# Mutating a nanobody against a nitroreductase

The target is a nitroreductase from the Terrabacteria group.

Target sequence: MNFLSMTKARYSVRKFSADPVEPERLDRILEAARNAPTAHNNQPQRIFVMQSPEALAIVDACTRGRFGAPVVLILCYDANESWKRKDGYDSGEVDLGIIGTHIMFEAVEQGLGTCWIAMFKPEEVRLRLSLPDHINPIAMMPIGHPAPDAEPYQFHDQRRLLADTVIRK

Starting nanobody, numbered sequentially along the chain: QVQLVESGGGLVQSGDSLRLSCTASGRTFSELIIGWYRQAPGKRRELVADITRYGFLVYADSVKGRFTISRDNTKDTVYLQMNSLKPEDTAVYYCNAKDILRFKNYWGKGTQVTVSS

Every structure and binding effect described here is a computer prediction, not a measurement.

## Round 1: Y59D and F103Y

What do an aspartate in the nanobody's CDR2 and a tyrosine in its CDR3 do? Together they are predicted to be beneficial, and the variant becomes the running best.

The old F103 lies against target Y11, V13, G111, L112, G113 and P146. Tyrosine gives up the G111 to G113 stretch but adds R10 and a hydrogen bond to the Y11 backbone. D59 only grazes target E24, where Y59 had no steady contact. The new hydrogen bond may explain the gain, though neither mutation is tested alone.

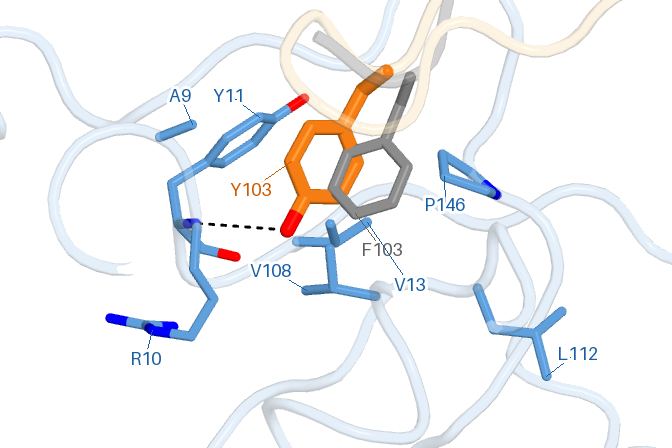
F103Y near target R10, Y11, V13 and P146, with the old side chain in gray, the new one in orange and target residues in blue. Here and below, any dashes link polar atoms that lie close in one sampled model; the description keeps to bonds found in a majority of the models.

## Round 2: F56E

How does glutamate compare with phenylalanine at CDR2 position 56? It is predicted to bind better, and F56E joins the running best.

The ring touched target E24, R28 and Q110. Glutamate stays against R28 and hydrogen-bonds to Q110, while the backbone of nanobody L57 gains a hydrogen bond to R28. A polar side chain seems to suit this charged patch, despite the nearby negative charge of target E106.

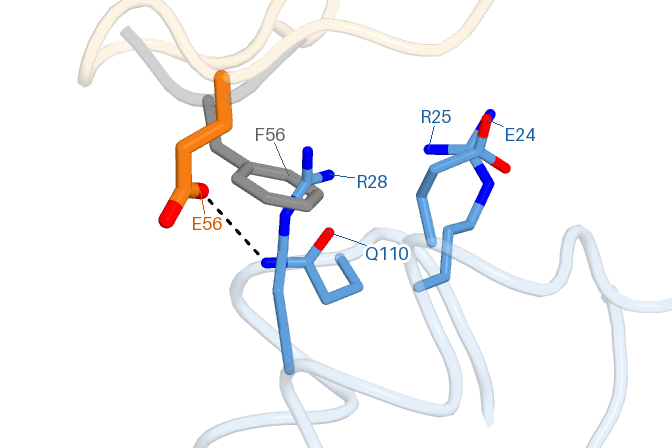
F56E with target E24, R25, R28 and Q110.

## Round 3: R53I

What happens when CDR2's arginine becomes isoleucine? The mutation is predicted to be strongly deleterious and is dropped.

Nanobody R53 rests against target M1 and forms a salt bridge with target E109. Isoleucine keeps the M1 contact but has no charge to offer. New polar contacts appear elsewhere, including hydrogen bonds from nanobody Y37 to target E22 and R25, but they apparently cannot make up for the lost bridge.

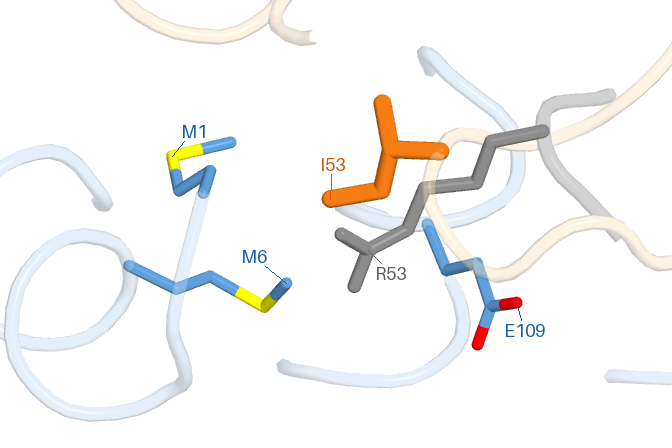
R53I with target M1, M6 and E109.

## Round 4: Y54S and Y103R

What if two nanobody tyrosines become serine and arginine? This variant is predicted to bind worse, so the running best stands.

The small S54 hardly reaches target E109, which Y54 lay against. R103 hydrogen-bonds to the backbone of target K8 and A9 and touches A9, Y11 and P152, leaving the tyrosine's place by V13 and P146. Either change could contribute.

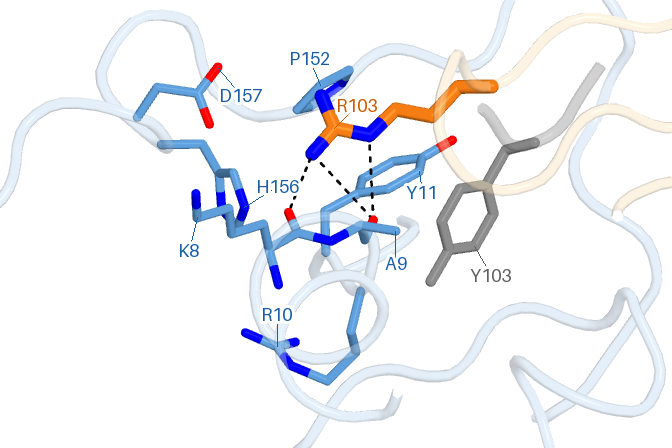
Y103R with target K8, A9, Y11 and P152.

## Round 5: T52N and Y54F

How do asparagine and phenylalanine fare in CDR2? The pair is predicted to be beneficial, and both enter the running best.

N52 just brushes target E109 and Q110, as threonine did, and F54 keeps its ring against E109. The contacts don't explain the gain or show which mutation supplies it.

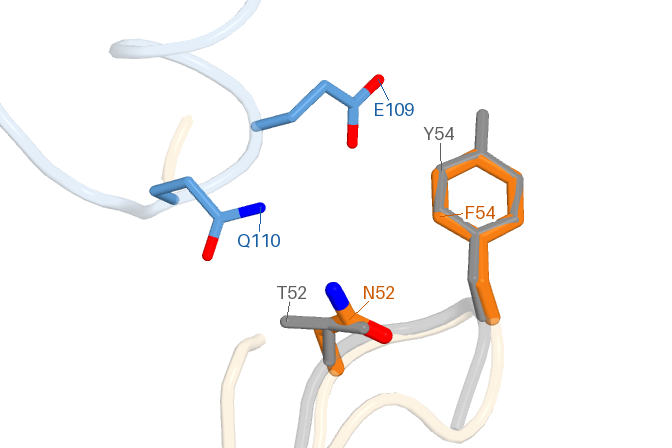
T52N and Y54F with target E109 and Q110.

## Round 6: R53H

Can histidine stand in for nanobody R53? It is predicted to bind worse and is not kept.

Shorter and mostly uncharged, histidine holds neither target M1 nor the salt bridge to E109, and neighbouring F54 also loses E109. Reach and positive charge both appear useful here, although the contacts don't explain why histidine costs less than isoleucine.

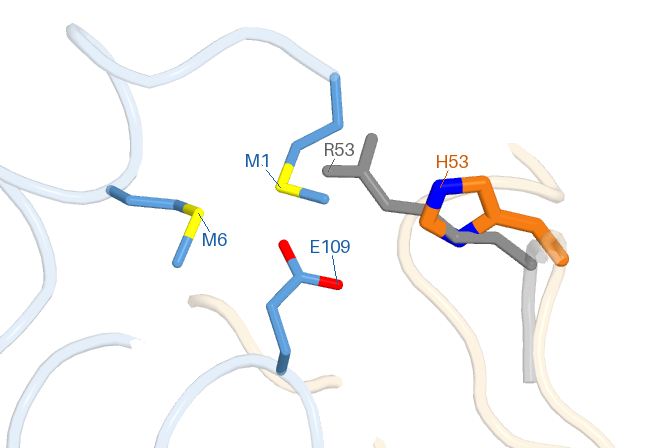
R53H with target M1, M6 and E109.

## Round 7: R53Y and V58R

What about tyrosine at 53 and arginine at 58 in CDR2? The combination is predicted to be highly deleterious and is set aside.

The variant has no reliably modelled position on the target, so its contacts are unknown. Tyrosine cannot reproduce R53's salt bridge to target E109. Valine at 58 nestles among target E22, E24 and R25, where a long arginine might be crowded, but the two effects cannot be separated.

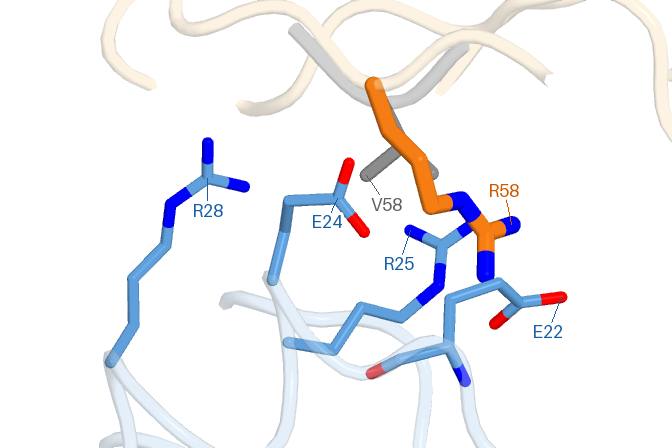
V58R with target E22, E24, R25 and R28, with the variant laid onto the earlier design's pose.

## Round 8: R53E and Y103W

How does the nanobody respond to a charge reversal in CDR2 and a larger ring in CDR3? It is predicted to bind far worse, and neither mutation stays.

The modelled complex is too uncertain to interpret. Glutamate at 53 would presumably repel target E109, arginine's former partner. That could be enough, so the round says little about whether tryptophan fits by target Y11 and P146.

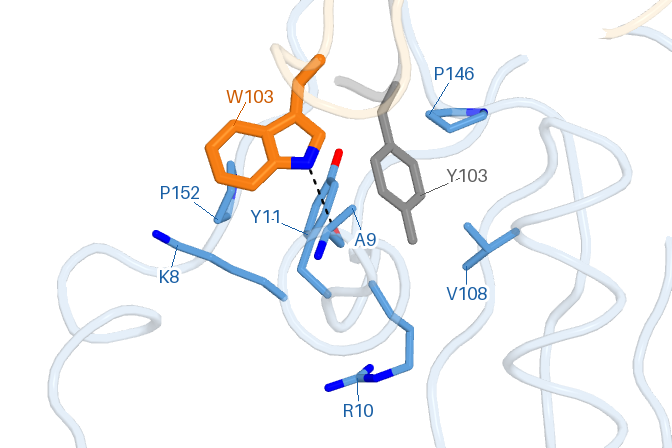
Y103W with target R10, Y11, V108 and P146.

## Round 9: Y103R

What does arginine at CDR3 position 103 do by itself? It is predicted to be deleterious, and tyrosine remains.

As in round 4, arginine trades target V13 and P146 for A9, P152 and hydrogen bonds to the K8 and A9 backbone. Nanobody L101 also loses target M6 and A9. The new hydrogen bonds seem a poor exchange for a well-seated ring.

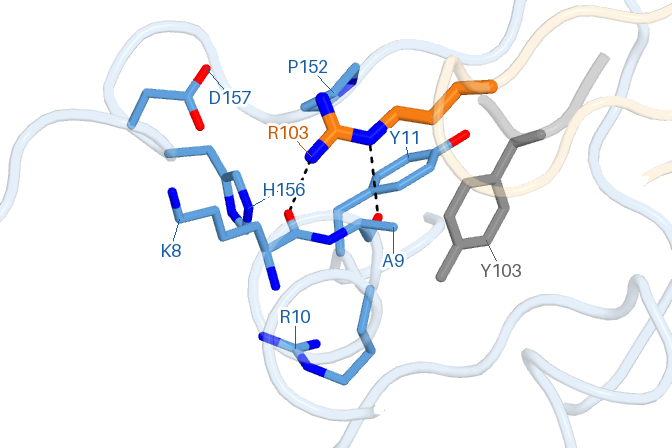
Y103R with target K8, A9, R10, Y11 and P152.

## Round 10: I33N and D50E

What comes of a polar residue in CDR1 and a longer acid in CDR2? The variant is predicted to bind much worse and is discarded.

In the running best, I33 touches target Q110 and D50 forms a salt bridge with target R25. The variant cannot be placed with confidence. Lost nonpolar contact or a charge pushed out of position could each be responsible.

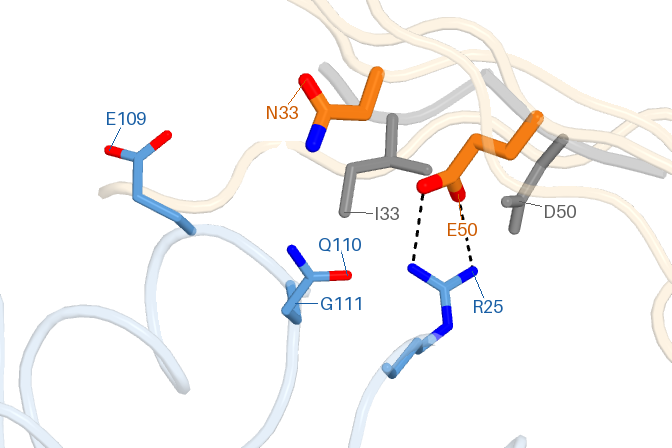
I33N and D50E with target R25, E109, Q110 and G111.

## Round 11: V58T

Does swapping a methyl for a hydroxyl at CDR2 position 58 matter? The mutation is predicted to be neutral, and the running best keeps valine.

Threonine has a similar shape, retains target E22, E24 and R25, and adds a hydrogen bond to R28. Meanwhile, nanobody K104 loses its hydrogen bond to the target P148 backbone. Either small, branched side chain appears to fit.

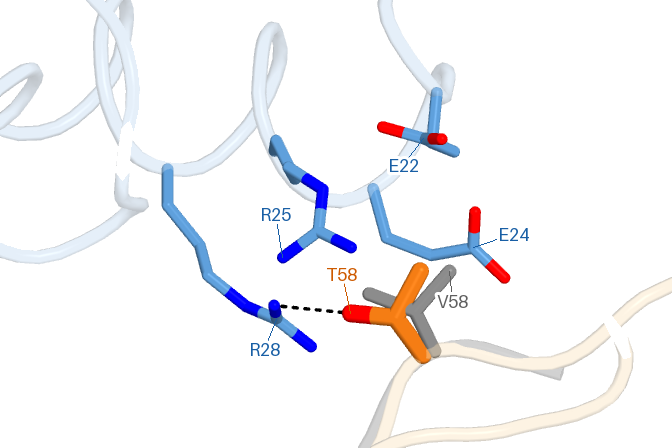
V58T with target E22, E24, R25 and R28.

## Round 12: F54I and L57V

What do two branched, nonpolar replacements do in CDR2? They are predicted to be about neutral and are not carried forward.

I54 lacks the ring's steady contact with target E109, while V57 preserves the backbone hydrogen bond to target R28. Nanobody K104 exchanges target P148 for a salt bridge with E151. The ring at 54 may be dispensable, unless these other changes mask its loss.

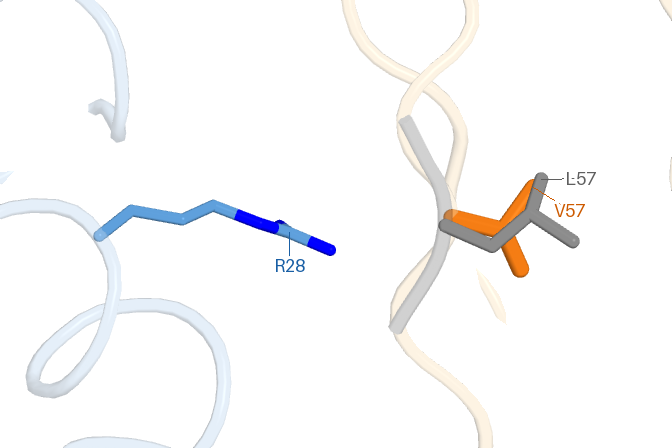
L57V with target R28.

## Round 13: L101F and Y103T

What if CDR3 gains a ring at 101 and loses one at 103? The pair is predicted to be strongly deleterious, leaving the running best unchanged.

F101 meets the same target residues as leucine: M1, S5, M6 and A9. T103 keeps target Y11 and P146 but loses R10, V13 and the backbone hydrogen bond. Nanobody R53 and I100 also let go of target M1. Both a smaller side chain at 103 and crowding at 101 are plausible causes.

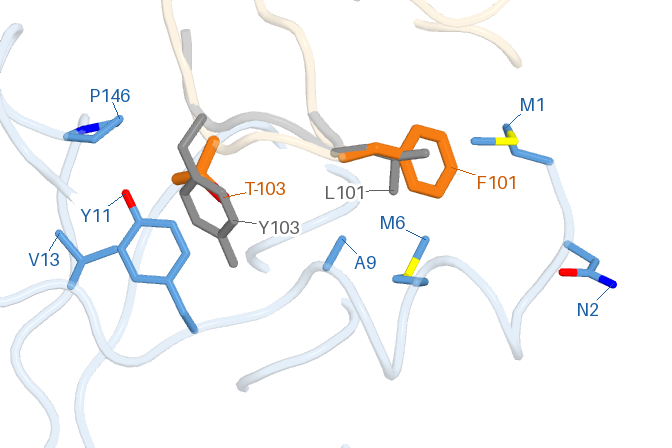
L101F and Y103T with target M1, M6, A9, Y11, V13 and P146.

## Round 14: E31Q and D50W

What is the effect of replacing an acid in CDR1 and another in CDR2? The variant is predicted to bind far worse and is dropped.

No dependable pose emerges. Glutamine could plausibly mimic E31's contact with target M1, whereas bulky, uncharged tryptophan cannot replace D50's salt bridge to target R25. That makes D50W the likelier cause, though it is not isolated.

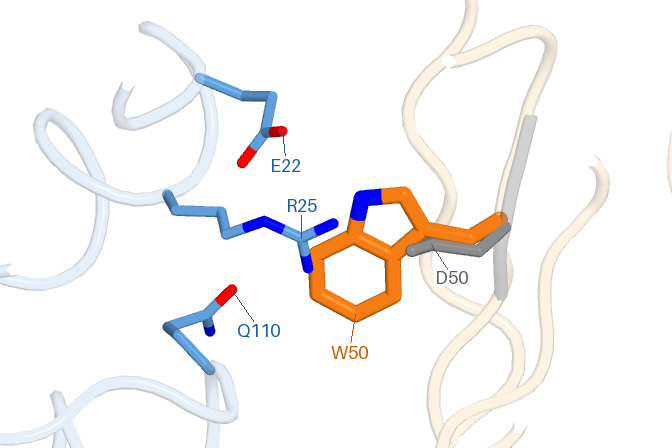
D50W with target E22, R25 and Q110, with the variant laid onto the earlier design's pose.

## Round 15: Y103D

How does aspartate do at CDR3 position 103? It is predicted to be severely deleterious, so tyrosine stays.

This one mutation leaves the nanobody without a trustworthy modelled pose. A short, charged side chain is probably ill suited to the largely nonpolar surface that tyrosine covers around target Y11, V13 and P146.

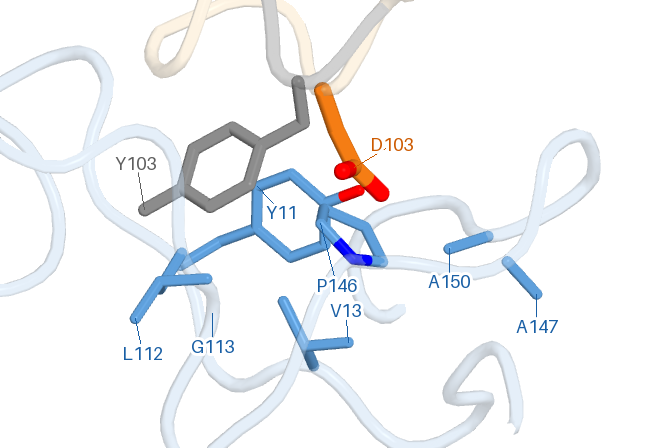
Y103D with target Y11, V13, L112 and P146, with the variant laid onto the earlier design's pose.

## Round 16: L57P and Y103S

What follows from proline in CDR2 and serine in CDR3? The variant is predicted to bind much worse and is not adopted.

P57 retains the backbone hydrogen bond to target R28. S103 only skims target Y11 and P146, losing tyrosine's other contacts. The vacated space is a likely cause, though proline may also strain its loop.

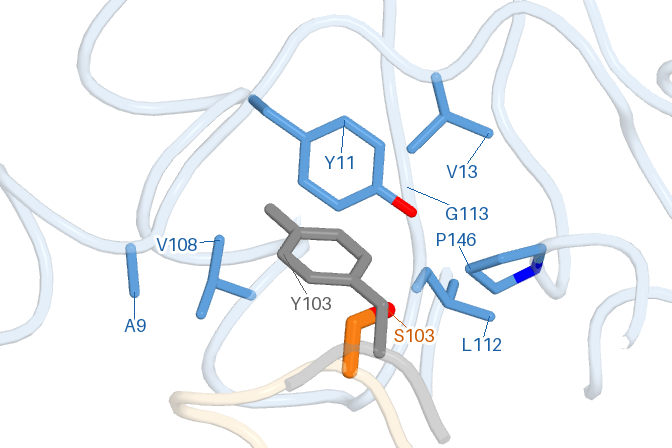
Y103S with target Y11, V13 and P146.

## Round 17: L57M and Y103K

And what of methionine in CDR2 with lysine in CDR3? Together they are predicted to be strongly deleterious, and the running best holds.

M57 keeps the backbone hydrogen bond to target R28. K103 shifts toward target A9 and P152, as arginine did, but without arginine's hydrogen bonds, and nanobody L101 loses target M1 and M6. This points toward lysine, although methionine's share is unknown.

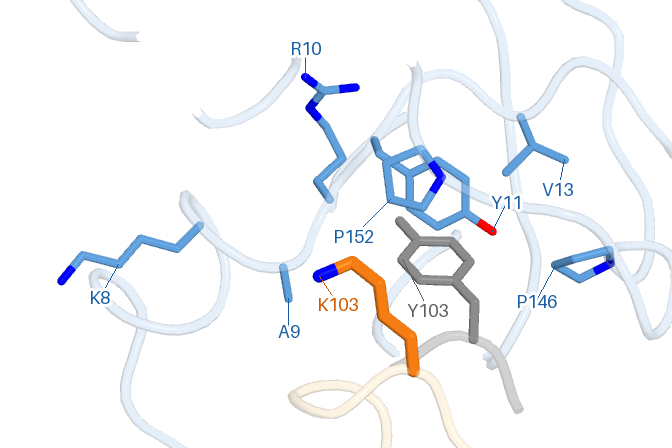
Y103K with target A9, Y11, V13, P146 and P152.

## What this target wants

The overall best is the round 5 design, carrying T52N, Y54F, F56E, Y59D and F103Y. It is predicted to bind far better than the start, with a confidently modelled interface.

Final sequence: QVQLVESGGGLVQSGDSLRLSCTASGRTFSELIIGWYRQAPGKRRELVADINRFGELVDADSVKGRFTISRDNTKDTVYLQMNSLKPEDTAVYYCNAKDILRYKNYWGKGTQVTVSS

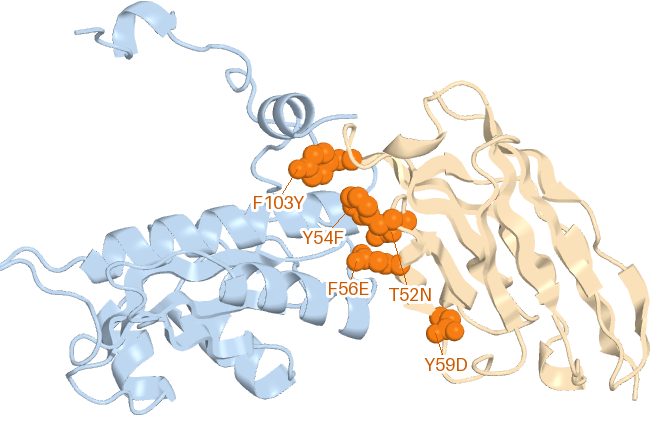
The final complex, with the target in pale blue, the nanobody in pale orange and side chains that differ from the start as orange spheres.

In CDR3, the predictions favor a tyrosine ring at 103, covering target Y11, V13 and P146 and hydrogen-bonding to the Y11 backbone. Beside it, nonpolar I100 and L101 lie against target M1 and the nearby helices.

In CDR2, they favor arginine at 53 opposite target E109, and glutamate over phenylalanine at 56 beside target R28. D50, paired with target R25, also looks worth keeping, though it was only changed alongside other mutations. Position 58 accepts small, branched valine or threonine. Positions 54 and 57 appear more tolerant, with 57 binding through its backbone.

The predictions argue against removing the positive charge at 53 or putting small or charged residues at 103, even when the replacement brings new hydrogen bonds.